Biochemist: The target is a bacterial ABM domain-containing protein: MIVAAFKYKVNPEFQEEFEGLYSYARKHVSMIEGYDGHEVYNGENGHNMLVVYFKDKDSFLIWDEHPEHKKYKERGKTEIFESYDVSVGEVFERHTK

The starting design is an 84-residue minibinder: NIEGLTKAEIRQELREVDRSLDRLLERIEEEIARLQAELEGAGGGEAAELRAAIAELREFAEFARKFKKRKRDALEERLNELNQ

Where do they meet?

Structural biologist: The binder's two helices cover a mostly helical site. Target M31, I32 and I62 offer nonpolar surface beside H28, H66 and P67, among the acidic E33, D56, D58, E65 and E68. All structures and binding outcomes here are computed, not measured.

Biochemist: Characterise the effect of L24W on binding.

Structural biologist: Predicted binding suffers badly. Binder L24, in helix 1, nestles against target M31 and I32. With tryptophan, no reliable complex emerges, suggesting that the indole is too bulky here.

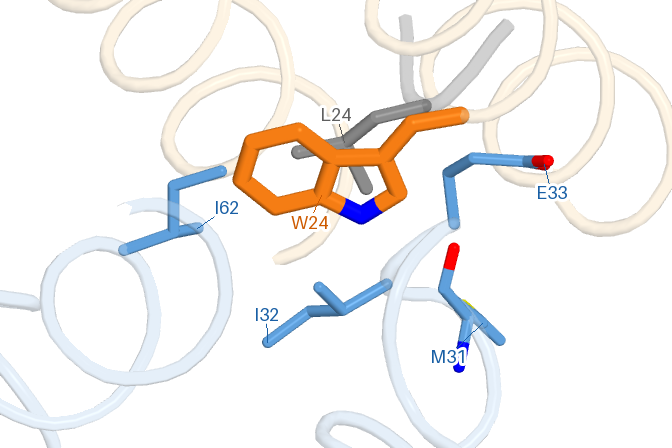
L24W beside target M31 and I32, with the old side chain gray, the new one orange and target residues blue. Only one of the repeated predictions is pictured each time, with dashes for its possible hydrogen bonds; the text counts only contacts that most of the models share.

Biochemist: Should I expect E16R to leave binding intact, or change it?

Structural biologist: Expect it to stay intact. This helix 1 residue trades a salt bridge with target K55 for bridges to D56 and D58. With both charges nearby, either sign apparently finds a partner.

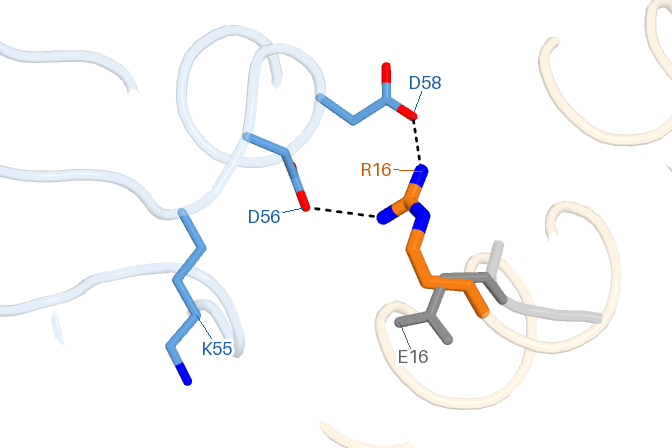
E16R near target K55, D56 and D58.

Biochemist: Weaker or stronger with E56L?

Structural biologist: Neither, by prediction. Binder E56, in helix 2, rests on target Y24, close to the like-charged E68. Leucine touches both and removes that charge, without evident benefit.

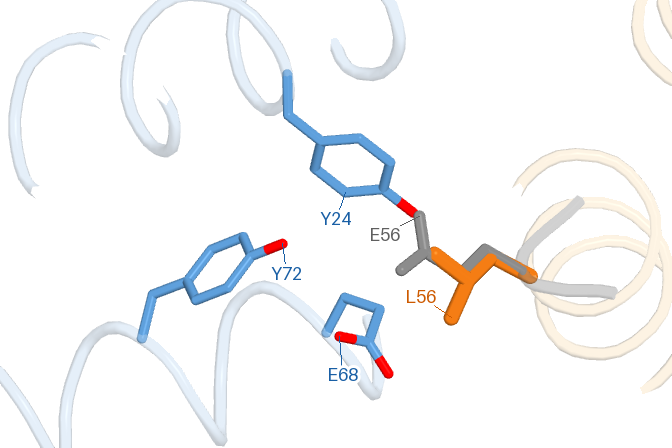
E56L near target Y24 and E68.

Biochemist: Does E59D enhance binding?

Structural biologist: No, modelled binding is unaltered. The shorter acid still leaves a negative charge on helix 2 near target E68.

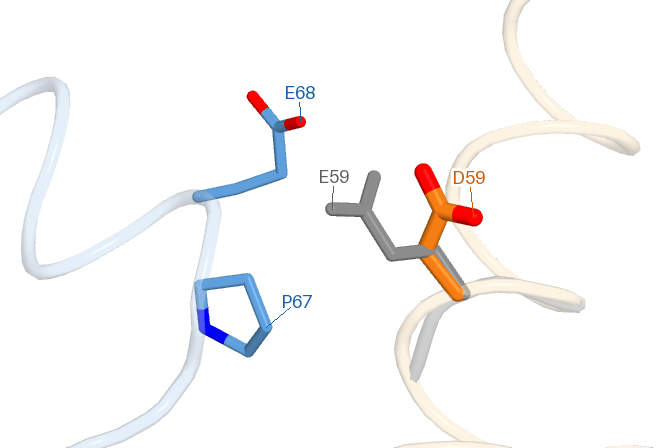
E59D near target P67 and E68.

Biochemist: What is the effect of E16R and S20R together?

Structural biologist: Predicted binding improves, making this mutant the baseline. In helix 1, S20 only touched target E33. R20 keeps that contact, hydrogen-bonds to E33's backbone, reaches I62 and forms a salt bridge with D56. Binder R27 loses its bridge to E33, and R16 has no stable partner. Since E16R alone was neutral, the longer reach at 20 probably supplies the gain.

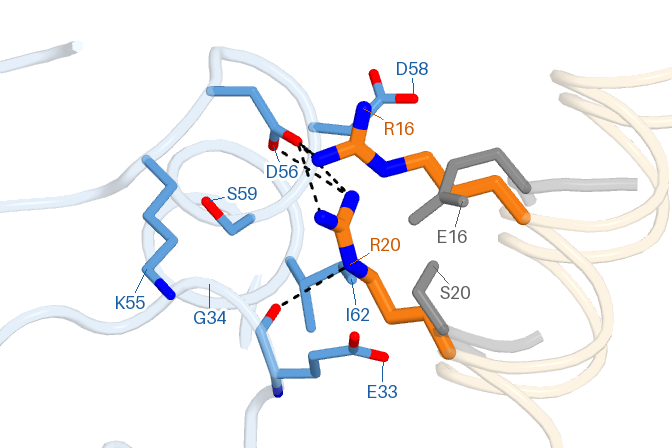
S20R and E16R near target E33, K55, D56, D58 and I62.

Biochemist: Would K71R change binding?

Structural biologist: Yes, for the worse, as modelled. Either side chain on helix 2 pairs with target D58. But binder R20 loses its backbone hydrogen bond and I62 contact, and F60 leaves target I32, although R27 regains its bridge to E33. The larger guanidinium may shift how the binder sits.

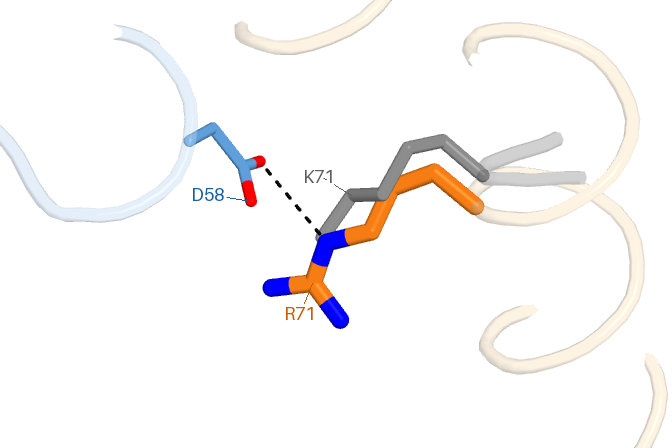
K71R beside target D58.

Biochemist: Is the E76Q mutant weaker or stronger?

Structural biologist: Neither, in the prediction. This helix 2 position makes no lasting target contact as acid or amide. Binder K71 loses some packing against target D58, at no apparent cost.

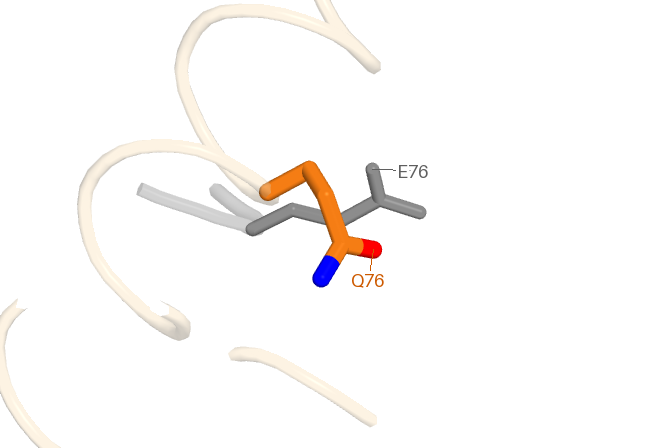
E76Q, with no target residue close enough to be drawn.

Biochemist: Does F63A enhance binding?

Structural biologist: Yes, it is predicted to, and it joins the baseline. Binder F63, in helix 2, lay across target I62, E65, H66 and P67; alanine touches only P67. The lost contacts don't explain a gain, though the ring may have crowded the interface.

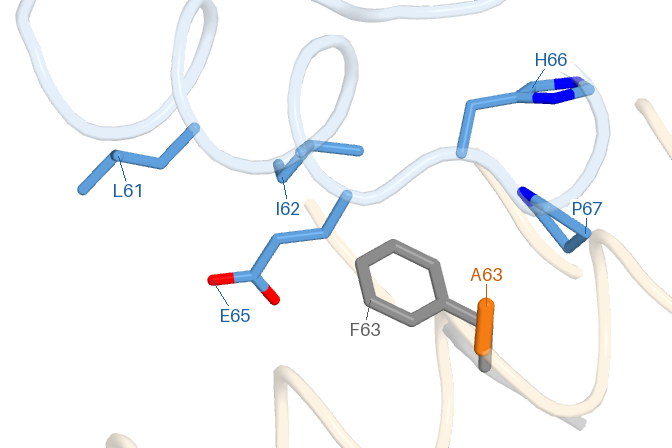
F63A near target I62, E65, H66 and P67.

Biochemist: Characterise the effect of F60N.

Structural biologist: Computed binding suffers severely. Binder F60, a turn from A63, sits among target H28, M31, I32 and H66. Asparagine yields no trustworthy arrangement, perhaps because a polar amide is costly to bury against that partly nonpolar surface.

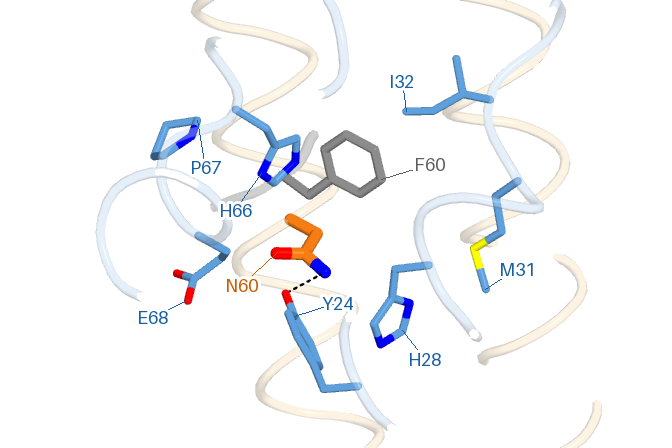
F60N near target H28, M31, I32 and H66.

Biochemist: Should I expect E56A with F60A to leave binding intact?

Structural biologist: Yes, it is modelled as about the same, so the baseline stays. Binder A56 loses target Y24 but still touches E68, without the like charge. A60 only grazes H28, H66 and P67. One edit might offset the other, but this pair can't establish that.

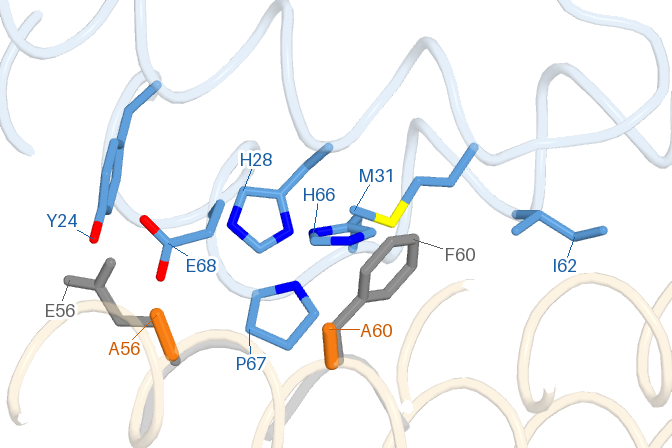
F60A and E56A near target Y24, H28, H66, P67 and E68.

Biochemist: Weaker or stronger with E56Q?

Structural biologist: Stronger, by prediction, and Q56 is carried forward. Glutamine keeps glutamate's contacts with target Y24 and E68 while shedding the charge. Relieved repulsion can't be the whole story, since leucine was neutral on the starting design. Keeping a polar group of similar shape may matter too.

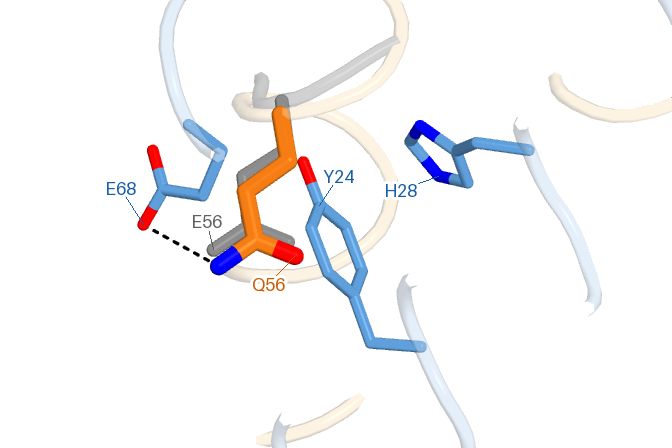
E56Q near target Y24, H28 and E68.

Biochemist: Does R20M with K71S enhance binding?

Structural biologist: No, it reduces predicted binding. Binder M20 lies against target D58 and I62, giving up arginine's links to E33 and D56. S71 loses the salt bridge to D58. Either loss could be responsible.

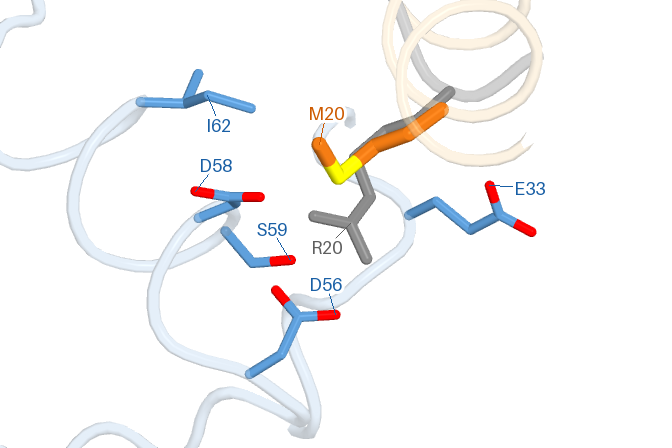
R20M, from the R20M and K71S mutant, near target E33, D56, D58 and I62.

Biochemist: And the effect of R20M alone?

Structural biologist: Modelled binding is essentially unaltered, and the baseline keeps R20. Methionine again contacts target D58 and I62, and binder F60 picks up I62. So a long side chain reaching I62 seems to suffice at 20, which implicates K71S in the preceding decline.

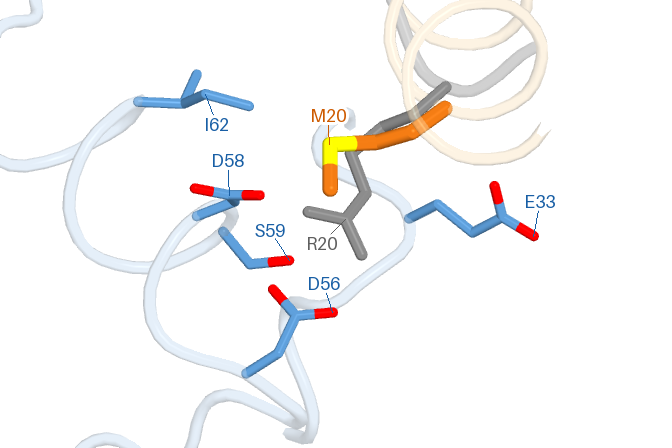
R20M near target E33, D56, D58 and I62.

Biochemist: Would F60A alone change binding?

Structural biologist: Yes, the prediction worsens. Alanine keeps target H66 but loses H28 and I32. Binder L57 also leaves target M31, and F67 leaves D58, while A53 gains Y24. The ring probably helps seat helix 2, though these contacts don't explain why its removal was tolerated alongside E56A.

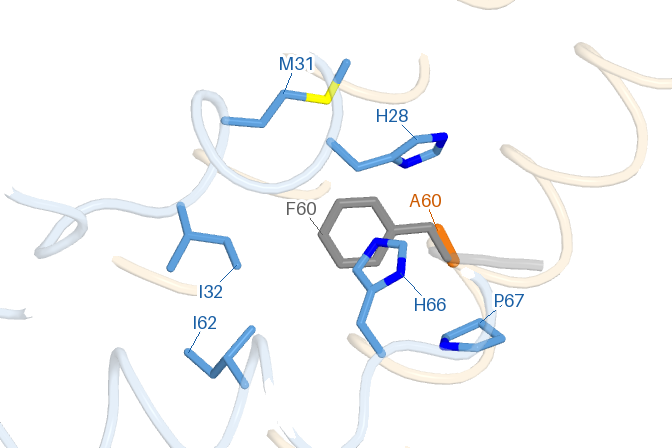
F60A near target H28, I32 and H66.

Biochemist: Weaker or stronger with E31Y and E59F?

Structural biologist: Much weaker, by prediction, with no dependable docking. Binder E31, in helix 1, leaned on target M31. E59 touched P67 and, though near E68, formed a salt bridge with the target's K71. Aromatic bulk or the lost charges could hurt, but neither edit can be singled out.

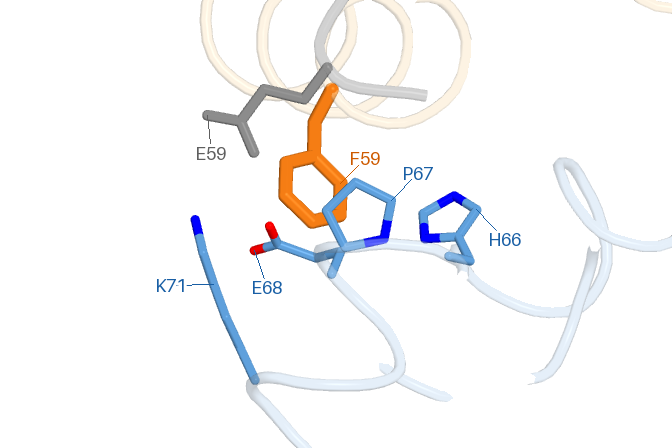
E59F, laid onto the baseline's pose, near target P67, E68 and K71.

Biochemist: Does F60A with F67G enhance binding?

Structural biologist: No, predicted binding drops sharply, leaving no credible complex. Helix 2 loses the ring against target H28, I32 and H66, and the ring against D58, L61 and I62. F60A alone cost less, so F67G probably adds damage, through lost packing or glycine's tendency to loosen helices.

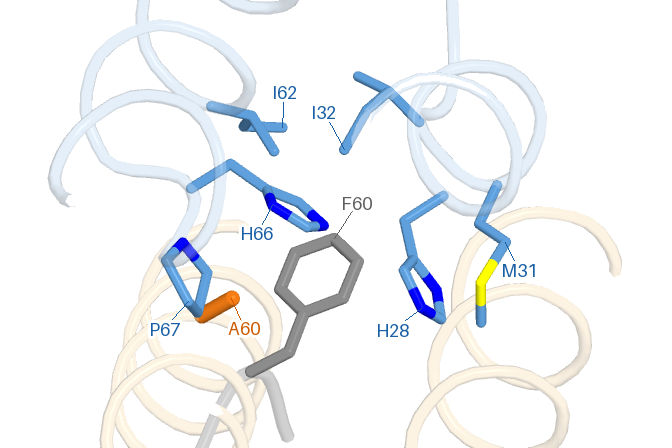
F60A, from the F60A and F67G mutant, near target H28, I32 and H66.

Biochemist: Which design comes out best?

Structural biologist: The one carrying E16R, S20R, E56Q and F63A, predicted with a confident interface to bind far better than the start: NIEGLTKAEIRQELRRVDRRLDRLLERIEEEIARLQAELEGAGGGEAAELRAAIAQLREFAEAARKFKKRKRDALEERLNELNQ

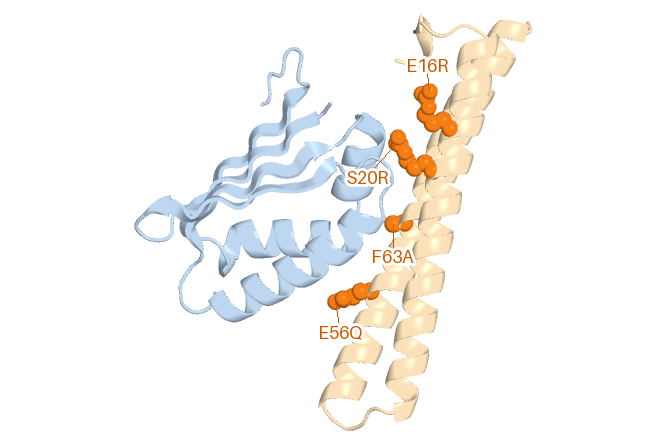
The final complex, with the target pale blue, the binder pale orange and side chains that differ from the start as orange spheres.

Biochemist: So what does this target want from a binder?

Structural biologist: The predictions favor a nonpolar core, with binder L24 on target M31 and I32, F60 among H28, I32 and H66, and F67 against L61 and I62. Binder L21 and L57 add packing, though neither was varied. Around that core, they favor a long arginine or methionine at 20 reaching target I62, glutamine at 56 beside Y24 and E68, a small alanine at 63 against P67, and lysine at 71 paired with D58. Binder positions 16 and 76 look tolerant.

They argue against tryptophan at 24, asparagine at 60, arginine or probably serine at 71, aromatics at 31 and 59 together, and stripping the rings from 60 and 67.